# Substitutions in a nanobody against a MecI-family transcriptional regulator

Target, a MecI-family transcriptional regulator from an Actinomycetota bacterium: MAREPVLESAVMATLWDTSVWMTPGDMQPRLPGDLALTTVGTVMSRLWRKGLLIRQKRGRAYEYRPAESREEYTAQRMSEILTAAREPSVALHRFIELLPHRDRRNLRRALEREDS

Starting nanobody, numbered sequentially along the chain: EVQLVESGGGLVQPGGSLRLSCTTSTSISSFKVMGWYRQAPGKQRELVASIGRGGYKTYADSMKGRFTISRDNARNTVFLEMNNLTTEDTAVYYCNALKLISSDGPEEYWGQGTQVTVSS

Co-folded model of the target and the binder:
Amino acid sequence: MAREPVLESAVMATLWDTSVWMTPGDMQPRLPGDLALTTVGTVMSRLWRKGLLIRQKRGRAYEYRPAESREEYTAQRMSEILTAAREPSVALHRFIELLPHRDRRNLRRALEREDS
Amino acid sequence: EVQLVESGGGLVQPGGSLRLSCTTSTSISSFKVMGWYRQAPGKQRELVASIGRGGYKTYADSMKGRFTISRDNARNTVFLEMNNLTTEDTAVYYCNALKLISSDGPEEYWGQGTQVTVSS
């Protein structure tokens, strides 16, 4: 079971939704399951090490907030998946085929702005 | 190696403005996050503002609407525009940068700090 990616996503979602600084102690009751405080602390420290969180001291603990938007986080995850593919161009083409027509149109418009 | 050099601090009167600059010795785009922290005497260092490589900005609640963070990639510089200053803004302001190149964790860099004093 891929527990850590699910837990990381839950932490990020909570931080985006609350828009406040949170220590691991503040985060722990907001997460599903009976997670140890040290586990929550480890996950939040790891997210900081990945550059996904900013932090500052509150007493003896760190408190955290997102370093990037939800959309930037999603884009980074998509990019990592794409670049890990054996043939990224083929994977990208298949992804585009899965998009609803509206999303394909929006993508075309975005690419035209990049070229301008 | 990586160096962060702050400038622009000084003495201003309440209601005044200052612009802080932080120039890096390497390409600014190599940093995942850059920002400004401050530390007043007897207090813990606190975030003032941050800016991510993608442009996402975060401000401490107390700086809301008064401070603006920005960057100039061509000059490898991050700026903090500080307006409507009060005596509670008196502190040493530090530039901070986070670079993702180490398996042991990110490399975090700090400048030496620049003093901002707001006094009538």
């Amino acid at each position: 079971m891929a527990r850590e990616p699910v837990l990381e996503s839950a932490v990020m979602a909570t931080l985006w939704d609350t828009s406040v600084w949170m220590t691991p102690g503040d985060m722990q009751p907001r997460l599903p399951g009976d997670l140890a405080l040290t586990t929550v602390g480890t996950v939040m420290s790891r997210l900081w090490r990945k550059g996904l969180l900013i932090r500052q001291k509150r007493g003896r603990a760190y408190e955290y907030r997102p370093a990037e938007s939800r959309e930037e986080y999603t884009a980074q995850r998509m990019s990592e998946i794409l670049t890990a593919a054996r043939e990224p161009s083929v994977a990208l083409h298949r992804f585009i085929e899965l998009l609803p027509h509206r999303d394909r149109r929006n993508l075309r418009r975005a690419l035209e702005r990049e070229d301008s | 190696e990586v160096q962060l050099v702050e400038s622009g601090g000084g003495l201003v009167q309440p209601g005044g403005s200052l612009r802080l600059s932080c120039t890096t010795s390497t390409s600014i785009s190599s940093f995942k996050v850059m920002g400004w922290y401050r530390q007043a005497p007897g207090k813990q260092r606190e975030l003032v503002a941050s800016i991510g490589r993608g442009g996402y900005k975060t401000y401490a609640d107390s700086m809301k609407g008064r401070f603006t963070i920005s960057r100039d990639n061509a000059r490898n510089t991050v700026f903090l525009e500080m307006n409507n200053l009060t005596t509670e803004d008196t502190a040493v302001y530090y530039c901070n940068a986070l670079k993702l190149i180490s398996s042991d964790g990110p490399e975090e860099y700090w400048g030496q700090g620049t003093q901002v004093t707001v006094s009538s």

All structures and effects below were computed by structure prediction, not measured, and real binding may differ.

## Step 1. Positions 56 and 98

Glutamate in place of the nanobody's Tyr56 (CDR2), with methionine in place of Leu98 (CDR3), was computed to be unfavorable. Tyr56 had rested against target Ala67, Glu68 and Ser69, and Leu98 against target Trp48. The variant could not be placed reliably, perhaps because an acid near Glu68 was repelled. The starting design remained the parent, the best design so far.

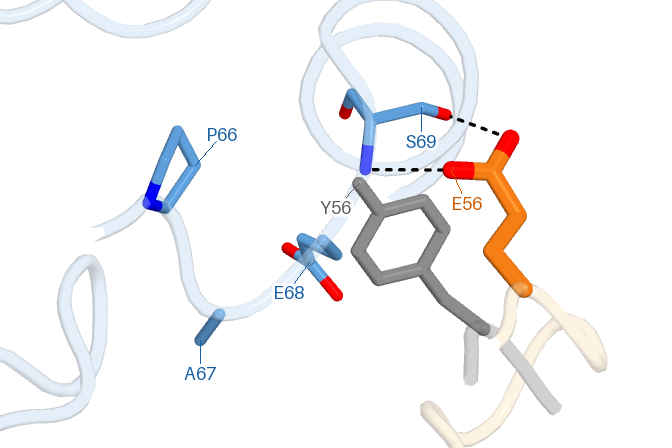
Glutamate in place of Tyr56 near target Pro66 to Ser69, with the old side chain gray, the new one orange and target residues blue. Here and below, any dashes link polar atoms that lie close in one sampled model; the text goes by what most predictions agree on, which may be fewer bonds.

## Step 2. Positions 56 and 59

With valine in place of Tyr56 and leucine in place of Tyr59, both in CDR2, predicted affinity was much lower. No dependable pose emerged. Tyr59 had only grazed target Arg65, so losing the broad ring at position 56 seemed the likelier cause.

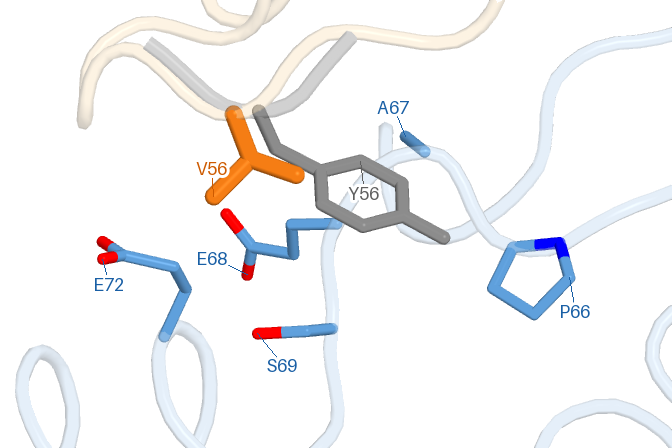
Valine in place of Tyr56, with target Pro66 to Ser69 and Glu72.

## Step 3. Positions 33 and 106

Glutamate in place of Val33 (CDR1) and threonine in place of Pro106 (CDR3) were computed to be strongly unfavorable. Val33 had lightly touched target Gly51, Ile54 and Ala67, while Pro106 lay against target Trp48 and Arg49. The binding mode became uncertain, possibly because the nonpolar patch facing position 33 could not accommodate a charge.

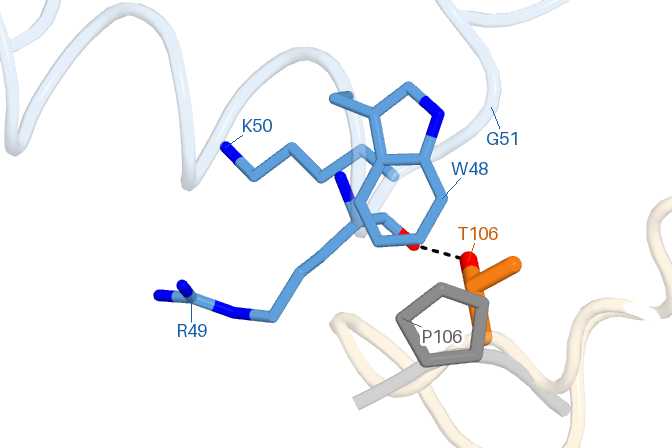
Threonine in place of Pro106, with target Trp48 to Gly51.

## Step 4. Positions 106 and 108

Lysine in place of Pro106 and phenylalanine in place of Glu108, both in CDR3, left predicted affinity essentially unchanged. The nanobody shifted, and Lys106 hydrogen-bonded to the backbone of target Trp48 and Arg49. Phe108 only brushed Trp48, against which the glutamate had packed.

Nanobody Tyr56 gained a hydrogen bond to target Arg65, but framework Tyr37 and Gln44 lost theirs to the backbone of target Arg55 and Gly59. Gains and losses apparently canceled, and the parent was retained.

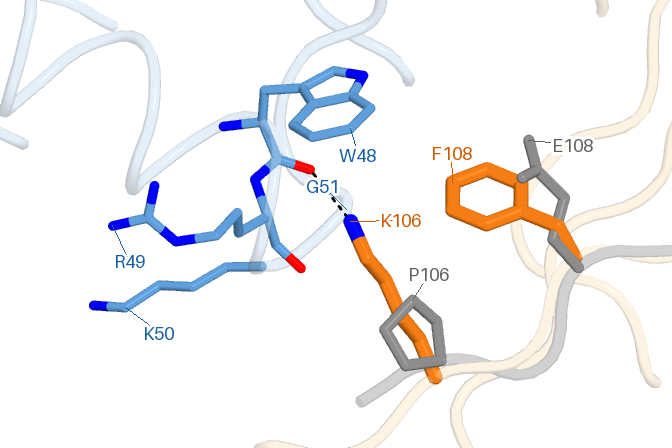
Lysine in place of Pro106 and phenylalanine in place of Glu108 near target Trp48 to Gly51, with the old binder superposed on the new pose.

## Step 5. Positions 54 and 58

Predicted affinity was far lower with asparagine in place of Gly54 and arginine in place of Thr58, both in CDR2. The glycine had just reached target Glu72, and the threonine had leaned on target Ile54. The variant had no reliable pose; a long cation may have fitted poorly between the target's Ile54 and Arg65.

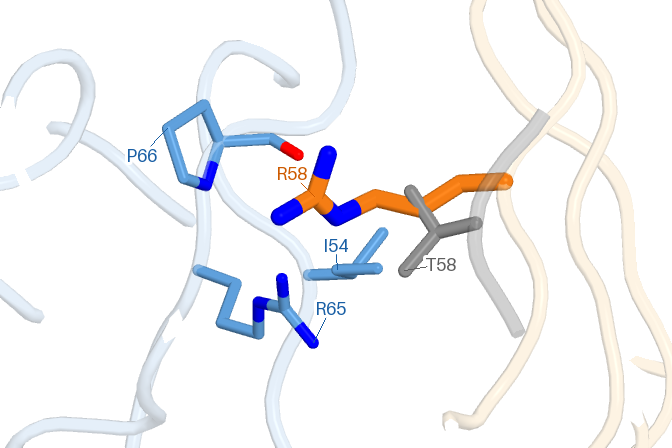
Arginine in place of Thr58, with target Ile54, Arg65 and Pro66.

## Step 6. Positions 33 and 52

Isoleucine in place of Val33, together with leucine in place of Gly52 (CDR2), was computed to be favorable. Marginal contacts became close ones: Ile33 packed against target Gly51 and Ile54, and nanobody Leu52 against target Ala67 and Glu68. The added aliphatic bulk probably filled gaps at the interface.

Nanobody Tyr56 and Thr58 also gained hydrogen bonds to the backbone of target Ser69 and Ala67, respectively. Although nanobody Lys32 lost its salt bridge to target Glu68, and Leu47 and Ser50 eased away from target Ile54, this variant became the parent.

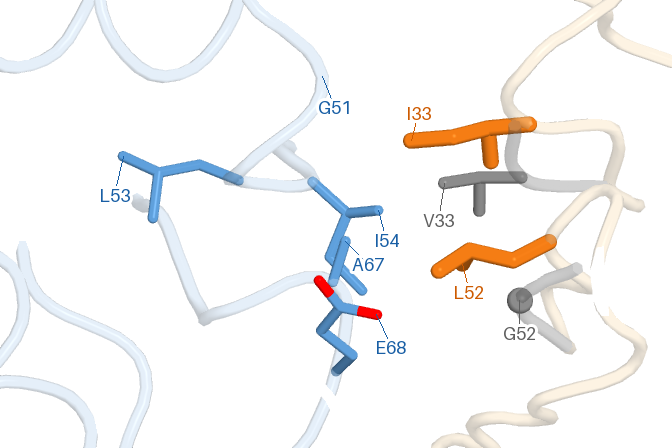
Isoleucine in place of Val33 and leucine in place of Gly52, with target Gly51, Leu53, Ile54, Ala67 and Glu68.

## Step 7. Positions 52 and 98

Glutamine in place of the nanobody's Leu52 and tyrosine in place of Leu98 gave much lower predicted affinity. The leucines had covered target Ala67 and Glu68, and Trp48, respectively. No pose was trustworthy, perhaps because both substitutions brought polar groups into contacts previously made by hydrocarbon.

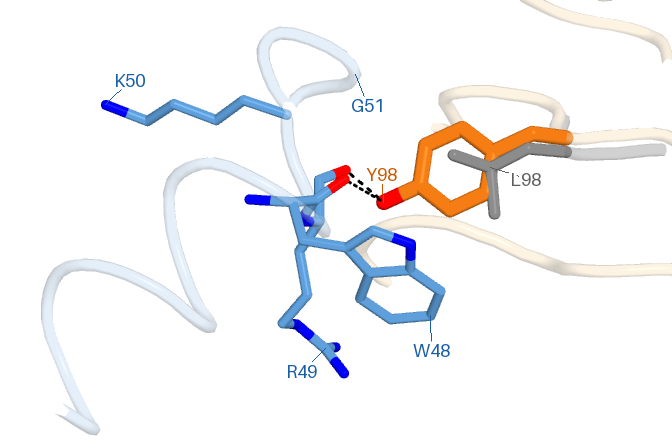
Tyrosine in place of Leu98, with target Trp48 to Gly51.

## Step 8. Positions 33 and 98

The pairing of glutamine in place of Ile33 with phenylalanine in place of Leu98 was computed to be highly unfavorable. The complex was no longer well defined. An amide may have been a poor match for target Gly51 and Ile54, although the larger ring beside target Trp48 could not be excluded as a cause.

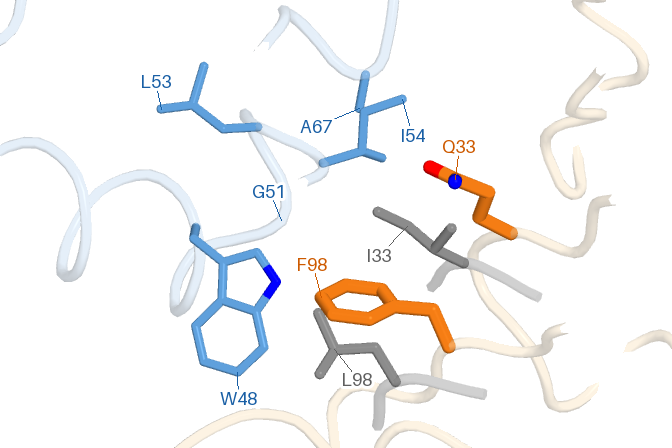
Glutamine in place of Ile33 and phenylalanine in place of Leu98, with target Trp48, Gly51, Leu53, Ile54 and Ala67.

## Step 9. Positions 50 and 100

When the nanobody carried glutamine in place of Ser50 (CDR2) and tyrosine in place of Leu100 (CDR3), predicted affinity was markedly lower. The serine had skimmed target Ile54, and the leucine had lain against target Lys50. Both replacements were larger, but without a credible pose, crowding remained conjecture.

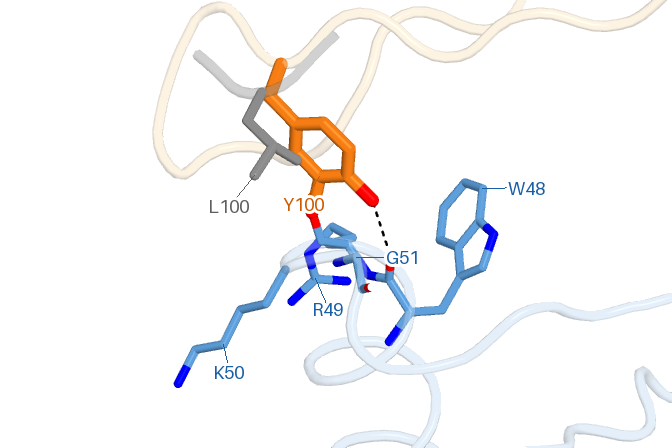
Tyrosine in place of Leu100, with target Trp48 to Gly51.

## Step 10. Positions 32 and 33

Histidine in place of Lys32 and methionine in place of Ile33, both in CDR1, were computed to be very unfavorable. Both original residues had pressed on target Gly51, and the variant found no settled position. Methionine is also nonpolar, so either side-chain shape or the loss of lysine's reach and charge may have mattered.

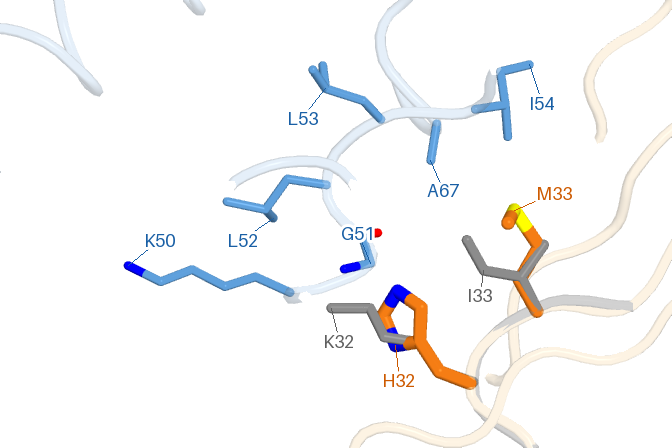
Histidine in place of Lys32 and methionine in place of Ile33 near target Lys50 to Ile54 and Ala67, with the variant superposed on the parent's pose.

## Step 11. Positions 58 and 59

Predicted affinity was lower with histidine in place of Thr58 and proline in place of Tyr59. His58 lay against target Ile54 but lacked threonine's hydrogen bond to the backbone of target Ala67, and Pro59 made no consistent contact. Framework Leu47 regained target Ile54, apparently too little to offset the lost bond or any strain from proline.

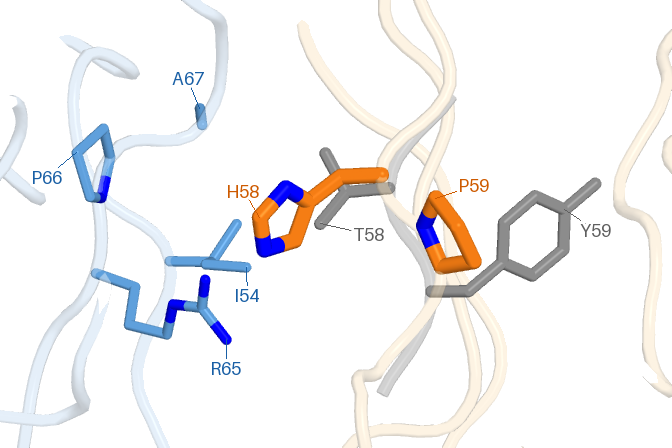
Histidine in place of Thr58 and proline in place of Tyr59, with target Ile54 and Arg65 to Ala67.

## Step 12. Positions 100 and 108

Glutamine in place of both Leu100 and Glu108 was computed to be strongly unfavorable. These residues had packed against target Lys50 and Trp48, respectively, and the variant's placement was uncertain. Losing a nonpolar contact and a negative charge beside this basic surface may both have contributed.

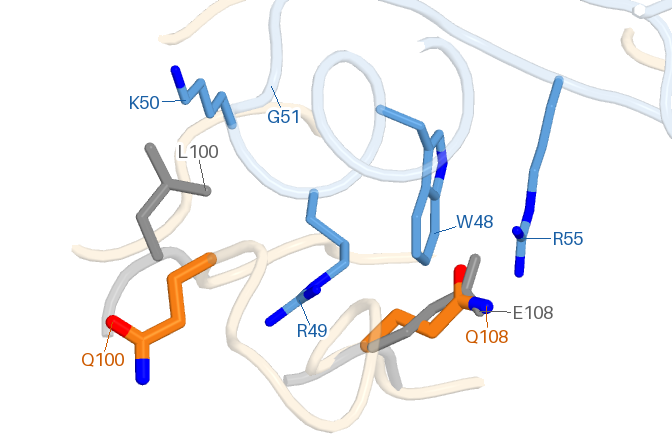
Glutamine in place of Leu100 and Glu108 near target Trp48 to Gly51 and Arg55, with the variant superposed on the parent's pose.

## Step 13. Positions 33 and 98

With phenylalanine in place of both Ile33 and Leu98, predicted affinity was far lower. No reliable complex was obtained. A ring may have been too bulky for isoleucine's place against target Gly51 and Ile54, but, as in step 8, the two positions could not be separated.

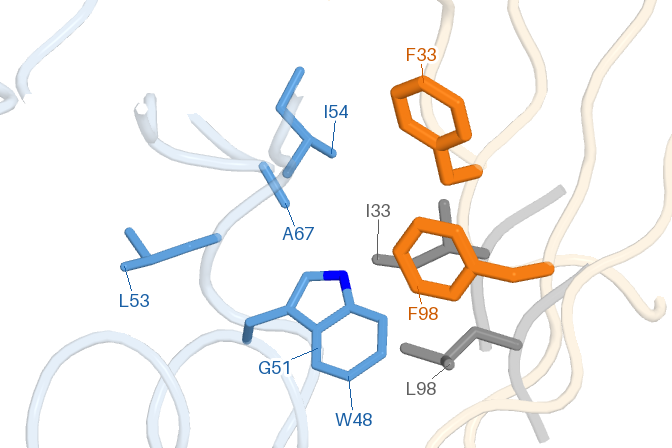
Phenylalanine in place of Ile33 and Leu98, with target Trp48, Gly51, Leu53, Ile54 and Ala67.

## Step 14. Positions 98 and 105

Phenylalanine in place of Leu98, with aspartate in place of Gly105 (CDR3), gave higher predicted affinity. Whereas leucine had packed only on target Trp48, the ring also covered Arg49 and Gly51. Asp105, like the glycine, barely reached target Arg49, although its charge may have helped. Nanobody Lys32 gained a hydrogen bond to the backbone of target Gly51, and the Asp104 backbone gained one to target Arg49, while nanobody Leu52 loosened from target Ala67.

This variant became the parent. Its tolerance of Phe98 suggested that position 33 had driven the losses in steps 8 and 13.

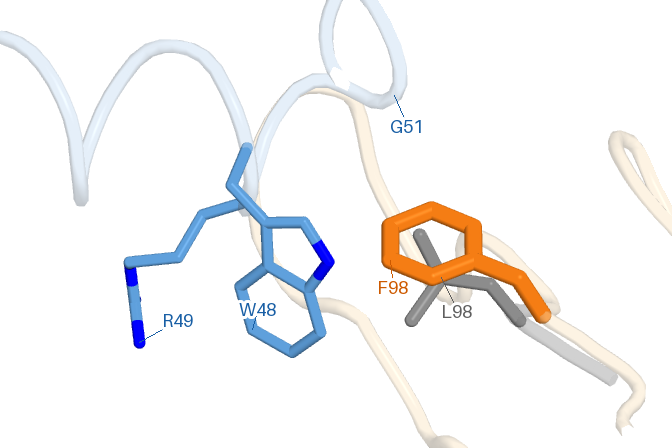
Phenylalanine in place of Leu98, with target Trp48, Arg49 and Gly51.

## Step 15. Positions 32 and 106

Arginine in place of Lys32 and glycine in place of Pro106 were computed to be favorable. Arg32 kept lysine's packing and hydrogen bond at target Gly51, gave up a bond to the backbone of target Lys50, and restored the salt bridge to target Glu68.

Gly106, which unlike proline has a backbone NH, exchanged packing on target Arg49 for a main-chain hydrogen bond with it. Nanobody Asp105 now formed a salt bridge with Arg49, while Asp104 lost its bond there. The two new charge pairs plausibly explained the gain, and both substitutions were carried forward.

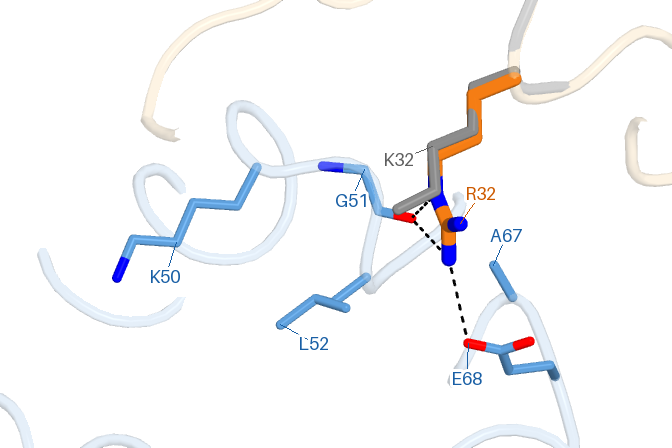
Arginine in place of Lys32, with target Lys50 to Leu52, Ala67 and Glu68.

## Step 16. Positions 32 and 100

Leucine in place of Arg32 and tyrosine in place of Leu100 lowered predicted affinity. Leu32 scarcely touched target Gly51 and could supply neither arginine's hydrogen bond there nor its salt bridge to target Glu68. These losses seemingly outweighed two gains: Tyr100, still packed on target Lys50, hydrogen-bonded to its backbone, and nanobody Glu108 paired with target Arg55.

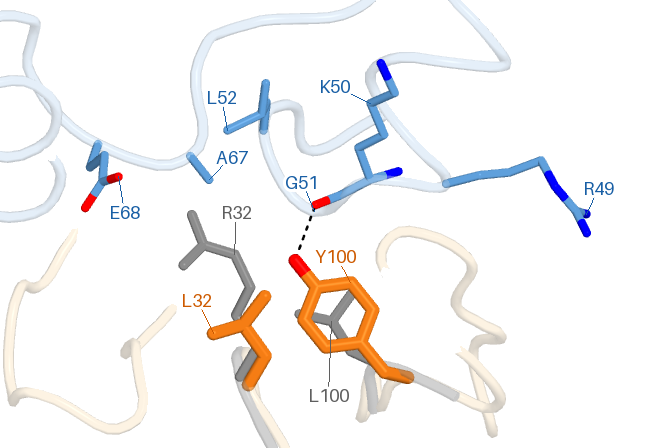
Leucine in place of Arg32 and tyrosine in place of Leu100, with target Arg49 to Leu52, Ala67 and Glu68.

## Step 17. Positions 104 and 106

Serine in place of Asp104 and glutamine in place of Gly106, both in CDR3, were computed to be unfavorable. Ser104, like the aspartate, only grazed target Arg49 and Lys50. Gln106 kept the main-chain bond with Arg49, packed against it and hydrogen-bonded to the backbone of target Trp48.

However, nanobody Phe98 lost its packing on target Arg49 and Gly51, as did Leu100 on target Lys50. Glutamine may have displaced the loop, or the missing negative charge may have mattered.

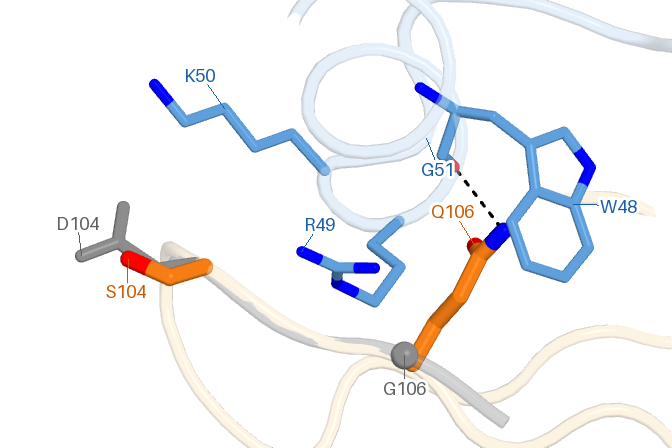
Serine in place of Asp104 and glutamine in place of Gly106, with target Trp48 to Gly51.

## Final design and the target's preferences

The best design came from step 15 and combined Arg32, Ile33, Leu52, Phe98, Asp105 and Gly106. Its interface was modelled with confidence, and its predicted affinity was much higher than that of the starting nanobody.

Final sequence: EVQLVESGGGLVQPGGSLRLSCTTSTSISSFRIMGWYRQAPGKQRELVASILRGGYKTYADSMKGRFTISRDNARNTVFLEMNNLTTEDTAVYYCNAFKLISSDDGEEYWGQGTQVTVSS

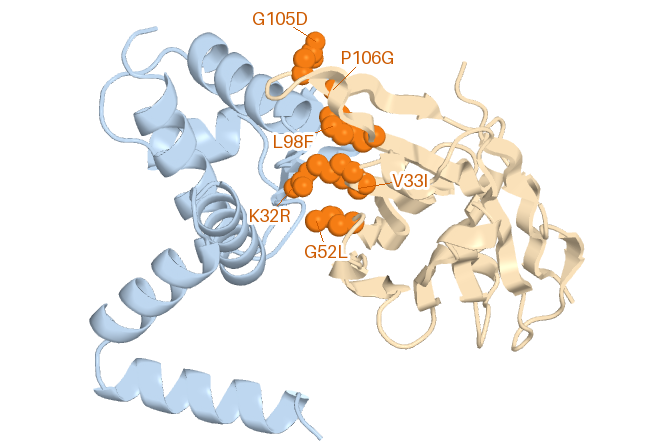
The final complex, with the target pale blue, the nanobody pale orange and side chains that differ from the start as orange spheres.

Because substitutions came in pairs, individual contributions remain inferences. Around target Trp48 to Gly51, the predictions favor nonpolar packing from nanobody Phe98 and Leu100, with Glu108 against Trp48 and an acid at 105 and glycine at 106 engaging Arg49. In CDR1 they favor arginine at 32, spanning target Gly51 and Glu68, and a branched aliphatic residue at 33 against target Gly51 and Ile54. In CDR2 they favor leucine at 52 and tyrosine at 56 along target Ala67 to Glu72. Framework Tyr37, Gln44 and Leu47 complete the interface through hydrogen bonds to the backbone of target Arg55, Gly59 and Gln56, respectively.

The predictions argue against polar, aromatic or unbranched replacements at nanobody position 33, removing the positive charge at 32 or the ring at 56, enlarging Thr58, and adding CDR3 contacts at the expense of packing by Phe98 and Leu100.